Designing a nanobody against a bacterial SCP orthologue domain

The target is a bacterial SCP orthologue domain-containing protein from Actinomycetota.

Target sequence: MVRTAVRFTLEELAERAPGRSVEIRVPPHGAVQAIEGPRHTRGTPPNVVETDGETWLGLVTGRIAWDEAVADGRVRASGERADLGGHVPFGPRFTG

Starting nanobody, numbered sequentially: QVQLVESGGGMVQPGGSLRLSCAASGFTYGLRLESWVRRAPGKGPEWVSYIFQRIPFTIYADSVKGRFTISRDNAKNTLYLQMNSLKPEDTALYYCAREYKVGGKYEYYWGQGTQVTVSS

Structure prediction before any mutation:
């Protein structure tokens, strides 16, 4: 269930925000490239977001806020463009 | 225009069951995601369950996992939430919501909500 959920939602992100500027890794379940922008070039740090399955599903559903997960180490974001704020959560936002 | 109308709420004793319905009218082109959201008295909104349109794949909040089931009847354009083993903390106004992507733009629709009250 977790493996299938993670793989599905990673593919969903790649469809929502197509591109190859950021690699999102959720070992051992899966990984995708997503987000519009320049491709990684030789000699520059890659843009990588790495997290576990439970944290990833929490980000997608809005249970876990992106900025908090990065600040407390549940998400490791490396590279200048490794920022999924604005791309998670999926669905309507809680406003008002 | 898309309109969503929830129904099936009411009063029930702890341990009871209810089935919520969300009848949709309007277009289905571009539909990406359907969800149930609840707002308990004095609390902020809480996502209960997601169902994704691409492959009907479901995700539940930990607090309802194993007790609630989201499902969809495509022929009736209706979303359901089967709620079993209800607890007083499930008392809330329950909304259905839809997310569409049409012409590269995301659009969001909410129903008016249906009240669920679980008390002895």
């Amino acid at each position: 269930m977790v493996r299938t959920a993670v793989r599905f939602t990673l593919e969903e992100l790649a469809e929502r925000a197509p591109g190859r500027s950021v690699e999102i890794r959720v070992p051992p379940h899966g990984a995708v490239q997503a987000i519009e922008g320049p491709r990684h070039t030789r000699g520059t740090p890659p843009n990588v977001v790495e997290t576990d399955g439970e944290t990833w599903l929490g980000l997608v559903t809005g249970r876990i806020a992106w900025d908090e997960a990065v600040a407390d180490g549940r998400v490791r974001a490396s590279g200048e463009r490794a920022d999924l704020g604005g791309h998670v959560p999926f669905g309507p936002r809680f406003t008002g | 225009q898309v309109q969503l109308v929830e129904s099936g709420g009411g009063m029930v004793q702890p341990g009871g069951s209810l089935r919520l319905s969300c009848a949709a009218s309007g277009f289905t082109y571009g539909l990406r995601l359907e969800s149930w959201v609840r707002r308990a008295p004095g609390k902020g909104p809480e996502w209960v369950s997601y169902i994704f349109q691409r492959i009907p794949f479901t995700i539940y909040a930990d607090s309802v996992k194993g007790r609630f089931t989201i499902s969809r009847d495509n022929a009736k354009n209706t979303l359901y939430l089967q709620m079993n083993s209800l607890k007083p903390e499930d008392t809330a106004l329950y909304y259905c919501a839809r997310e569409y992507k049409v012409g590269g733009k995301y659009e969001y629709y909410w129903g008016q909500g249906t009240q669920v009250t679980v008390s002895s």

All structures and binding outcomes here are computed predictions, not measurements.

Q: What does the replacement F52I do in the binder's CDR2?

A: It is predicted to weaken binding. F52 lies against target F8, T9, E12 and F90, and with isoleucine the binder cannot be placed reliably. The broad ring probably covers this patch better. The starting design remains the parent, the best so far, from which candidates are made.

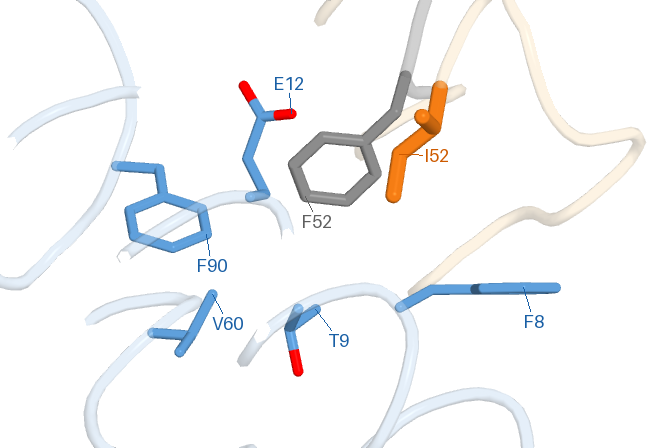
F52I, with the old side chain gray, the new one orange, and target F8, T9, E12 and F90 blue. These views use one predicted model apiece and draw its polar contacts as dashes; a bond that most other predictions lack is treated as absent in the text.

Q: What about F57V, in the same loop?

A: Predicted binding is about the same, so the parent stays. Valine loses the contact with target T4 but keeps A5 and F8, which apparently suffices.

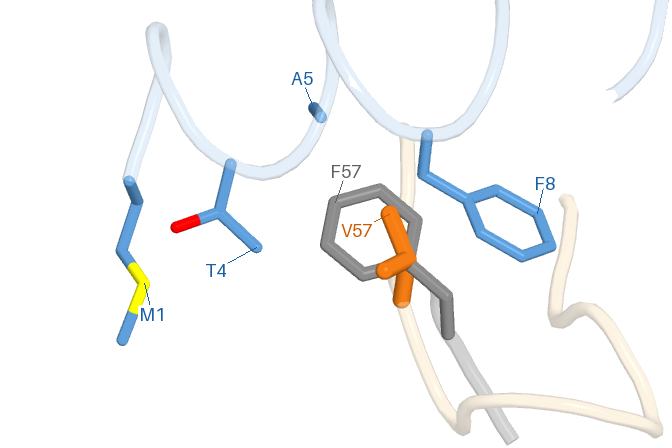
F57V beside target T4, A5 and F8.

Q: How does L33D in CDR1 fare with Y50G in CDR2?

A: The pair is a predicted loss. Both original residues touch target F90, and Y50 also contacts target T61 and hydrogen-bonds to the backbone of each. The candidate has no dependable modeled position. Either a charge beside a nonpolar ring or the missing tyrosine could be responsible.

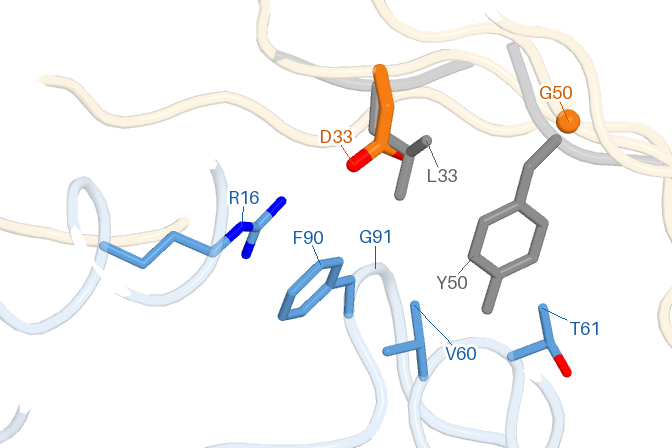
L33D and Y50G overlaid on the parent's pose, near target T61 and F90.

Q: What follows from Y106V in CDR3?

A: This candidate is expected to be a weaker binder. Y106 rests against target R16, and aromatic rings pair well with arginine. Valine may be too short to substitute, though the new complex is too uncertain to tell.

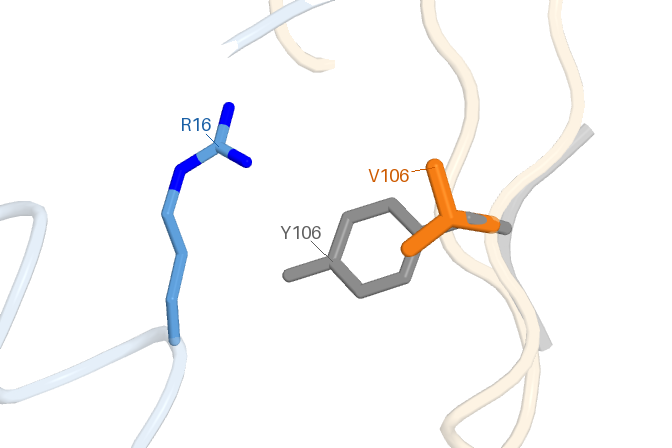
Y106V overlaid on the parent's pose, near target R16.

Q: And the same replacement nearby, Y108V?

A: It is predicted to strengthen binding and becomes part of the parent. Valine keeps tyrosine's contacts with target G91 and P92, while binder S35 and V37 now reach P92 too. The smaller side chain may let this target loop settle closer.

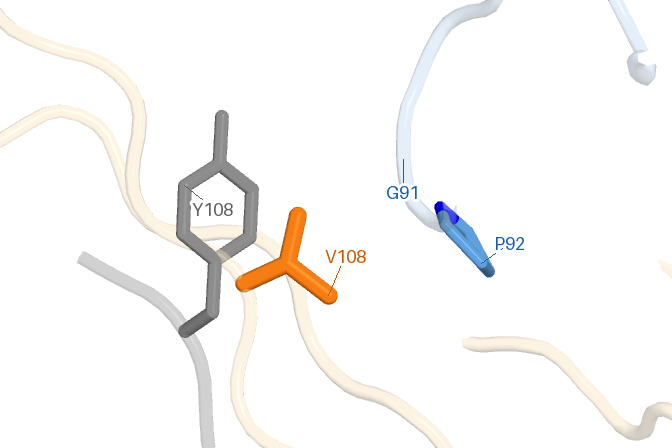
Y108V beside target G91 and P92.

Q: What happens with R32L in CDR1?

A: This is a predicted gain, and it is carried forward. Salt bridges to target E12 and E15 give way to leucine lying against target R16, perhaps along its nonpolar stem. Binder R54 trades its salt bridge with target E15 for simple contact, Y50 loses its hydrogen bond to target T61, and Y106 leaves R16. The salt bridges may have been worth little, as is common where water competes for the charges.

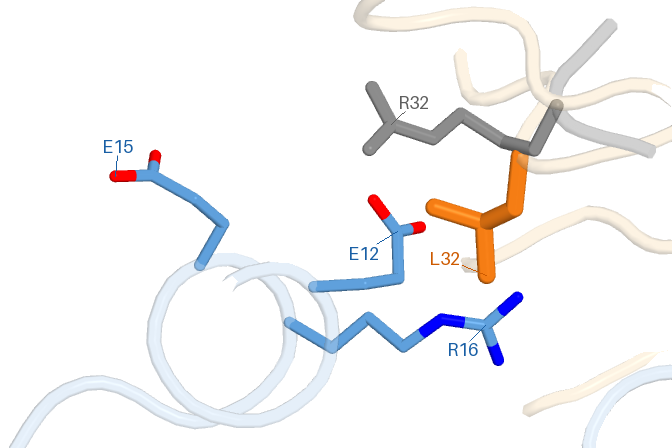
R32L beside target E12, E15 and R16.

Q: How do L33R and S35M, both in CDR1, fare?

A: They bring a large predicted loss. R33 keeps target F90 and forms a salt bridge with target E12, but sits near the target's positive R16. M35 meets target P92 more fully than serine does. The binder shifts, and its Y50 loses the hydrogen bond to F90. Repulsion or added bulk could be the cause.

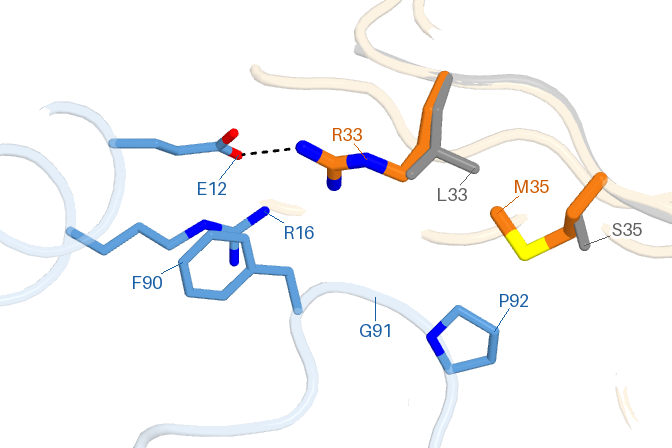
L33R and S35M near target E12, R16, F90 and P92, with the parent overlaid on the new pose.

Q: What about R54N in CDR2 with Y106V in CDR3?

A: A much weaker binder is expected. In the parent, R54 forms a salt bridge with target E12 and touches E15, while Y106 now hydrogen-bonds to target H87. Asparagine lacks the charge and valine the hydroxyl, but no reliable complex emerges to show which matters more.

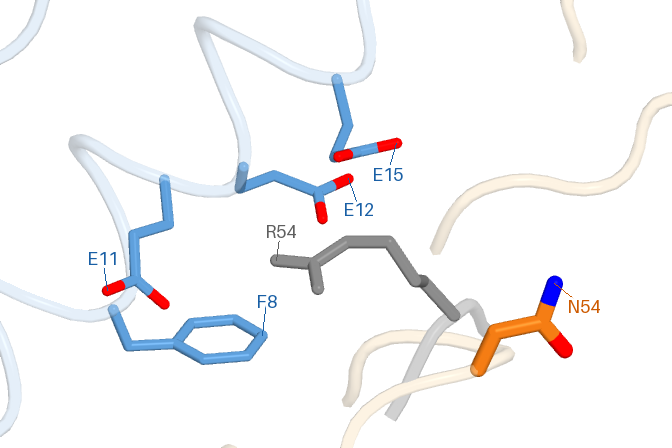
R54N overlaid on the parent's pose, near target F8, E11, E12 and E15.

Q: What do L33E in CDR1 and V108I in CDR3 do together?

A: They are predicted to be very harmful. L33 touches target F90 and G91, and V108 touches target P92. The candidate's placement is uncertain. A carboxylate may suit this largely nonpolar loop poorly, or isoleucine may crowd it.

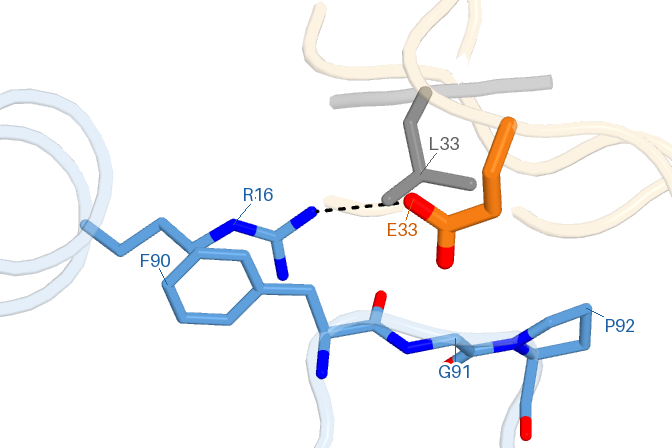
L33E near target R16, F90, G91 and P92.

Q: How does F57Y in CDR2 fare?

A: It is predicted to weaken binding greatly. F57 sits against target T4, A5 and F8. The added hydroxyl may not fit this parent's arrangement, but without a trustworthy complex the cause stays open.

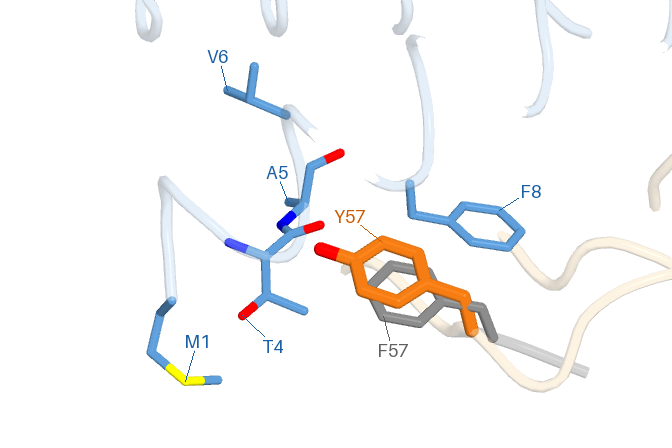
F57Y overlaid on the parent's pose, near target T4, A5 and F8.

Q: What does E99D do in CDR3?

A: The predicted loss is large. E99 forms a salt bridge with target R16, and both touches target G91 and hydrogen-bonds to its backbone. With aspartate the binder finds no clear position. The charge is unchanged, so the shorter side chain probably cannot reach both partners.

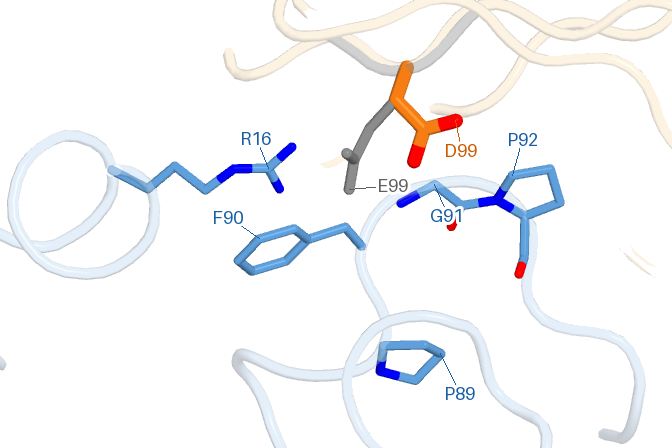
E99D overlaid on the parent's pose, near target R16 and G91.

Q: And Y100D, one position along?

A: This candidate is expected to be a far weaker binder. Neither residue touches the target consistently. Elsewhere, binder L32, W47 and R54 lose contacts with target R16, F94 and E15 respectively, while other contacts form. These changes do not clearly explain the result; the shape of CDR3 may be affected.

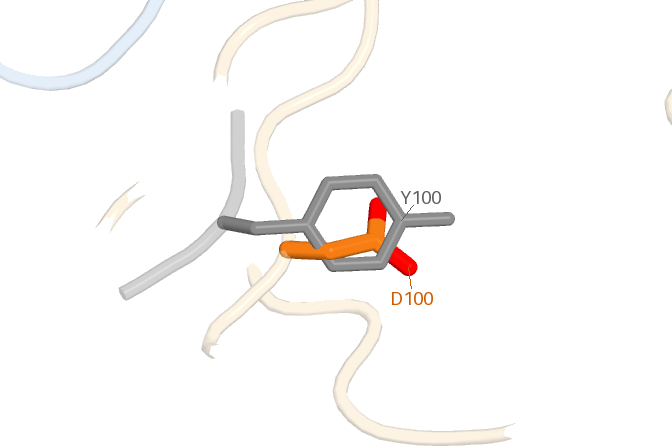
Y100D, with the parent overlaid on the new pose and no target residue close enough to draw.

Q: What comes of F57I in CDR2 with Y106R in CDR3?

A: Predicted binding falls steeply. The replacements remove the ring lying on target T4, A5 and F8 and the tyrosine bonded to target H87, leaving no dependable complex. R106 might be repelled by target R16, but its effect is not isolated.

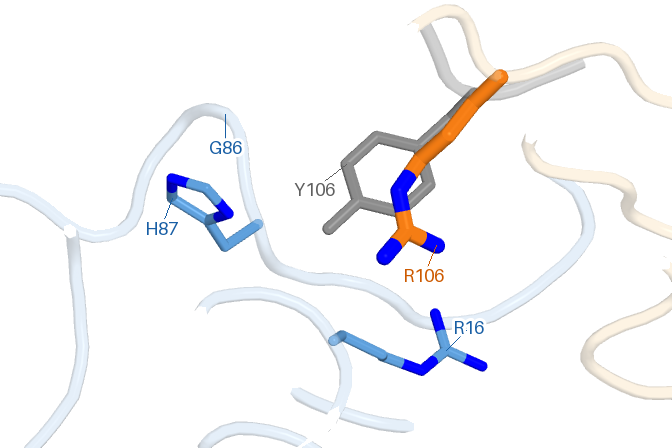
Y106R overlaid on the parent's pose, near target R16 and H87.

Q: How does L33N in CDR1 fare with F57Y in CDR2?

A: The pair is predicted to be helpful and gives the new parent. N33 only grazes target R16, F90 and G91, and the binder shifts. Its Y57 lies against target A5 and L57, its F52 moves from target F8 and E12 to T9 and T61, and its W47 gains target G62. F57Y alone is a large predicted loss on the same parent, so N33 may permit an arrangement that accommodates tyrosine. L33N alone is untested.

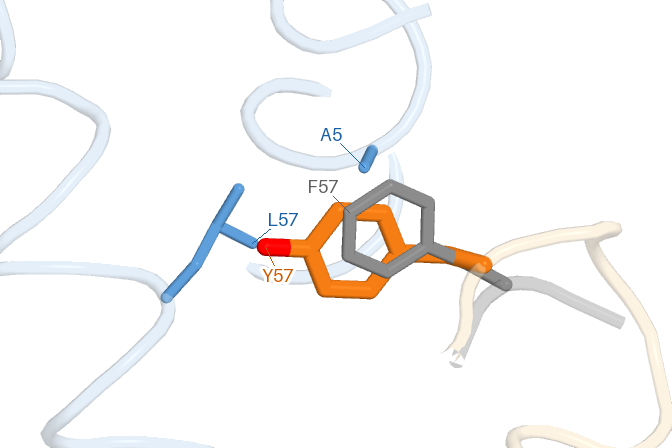
F57Y beside target A5 and L57, with the previous parent overlaid on the new pose.

Q: What about Y50S in CDR2 with E99Q in CDR3?

A: Together they are predicted to weaken binding severely. Serine lacks the reach that lets Y50 touch target T61 and F90 and hydrogen-bond to the F90 backbone. Neutral glutamine cannot keep E99's salt bridge to target R16. Either could explain the result, and the new complex is unreliable.

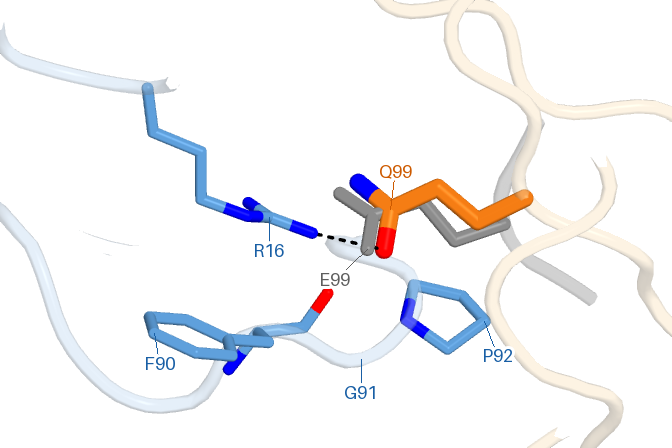
E99Q near target R16, F90, G91 and P92.

Q: What do G30D in CDR1 and I59L in CDR2 do?

A: This candidate is expected to be a stronger binder, and both replacements are kept. Position 30 makes no lasting target contact either way. L59 keeps target T61 and exchanges target R63 for L57. Binder Y57 gains target V2, while Y50 stops resting on target F90 but retains the hydrogen bond. Better nonpolar packing is plausible, though D30 may contribute indirectly.

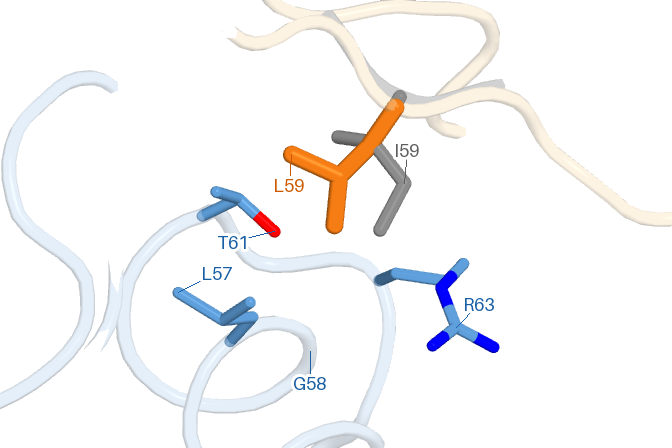
I59L beside target L57, T61 and R63.

Q: What happens with F52I and the reversal L59I in CDR2?

A: The combination is predicted to be harmful. I52 touches target F8 instead of T9 and T61, I59 loses target L57, and binder W47 loses target G62. The hold around target T61 seems to loosen, through either replacement or both.

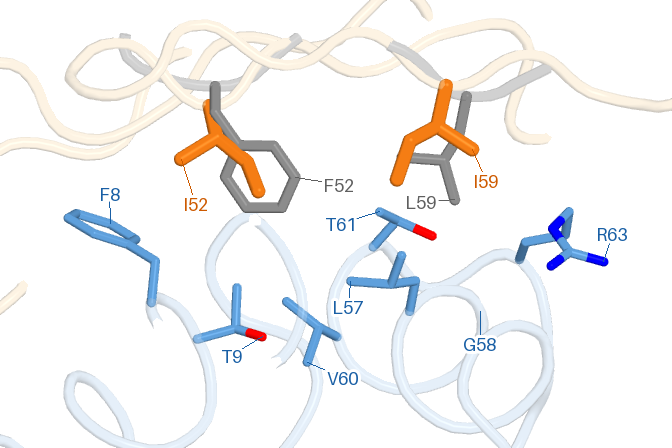
F52I and L59I near target F8, T9, L57 and T61.

Q: How do R54K in CDR2 and G103D in CDR3 fare?

A: They are predicted to be harmless but offer no clear gain, so the parent stays. Lysine lies against target F8 as arginine does, probably through a similar long stem. Position 103 has no persistent target contact before or after.

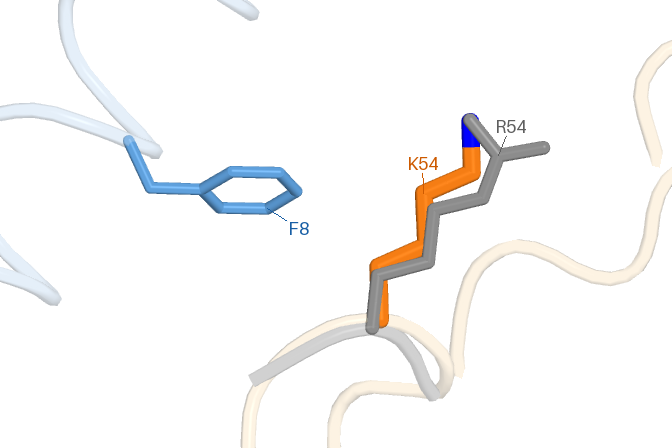
R54K beside target F8.

The best design carries G30D, R32L, L33N, F57Y, I59L and Y108V. Its interface is modeled with confidence, and it is expected to be a far stronger binder than the start.

Its sequence: QVQLVESGGGMVQPGGSLRLSCAASGFTYDLLNESWVRRAPGKGPEWVSYIFQRIPYTLYADSVKGRFTISRDNAKNTLYLQMNSLKPEDTALYYCAREYKVGGKYEVYWGQGTQVTVSS

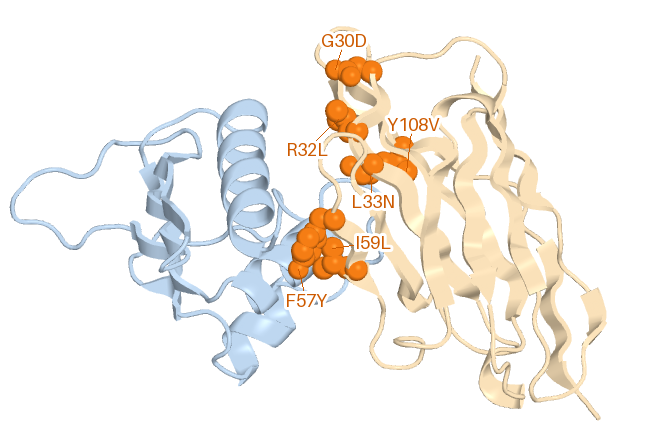
The final complex, with the target pale blue, the binder pale orange and side chains that differ from the start as orange spheres.

The predictions favor a binder that covers the target's helices with aromatic and nonpolar CDR2 side chains: F52 on target T9 and T61, I55 on target A5 and F8, Y57 on target M1, V2, A5 and L57, and L59 on target L57 and T61. Y57 is favored only alongside N33, and position 54 appears to accept arginine or lysine.

Along the target loop from F90 to F94, they favor a compact valine at binder position 108, with binder A97 and W110 against P92 and framework V37, P45 and W47 against F94. The polar anchors appear to be Y50, reaching the target's F90 backbone, and a full-length glutamate at 99, linking target R16 and G91. Binder Y106 also rests on R16, and K101 pairs with target E15.

They disfavor shortening E99, replacing the rings at 52 or 106 with branched side chains, and aspartate at 100, even without direct contact. Charges at 33 and small residues at 50 also look unfavorable, though they are tested only alongside other replacements. More salt bridges need not improve predicted binding: at position 32, leucine is favored over arginine.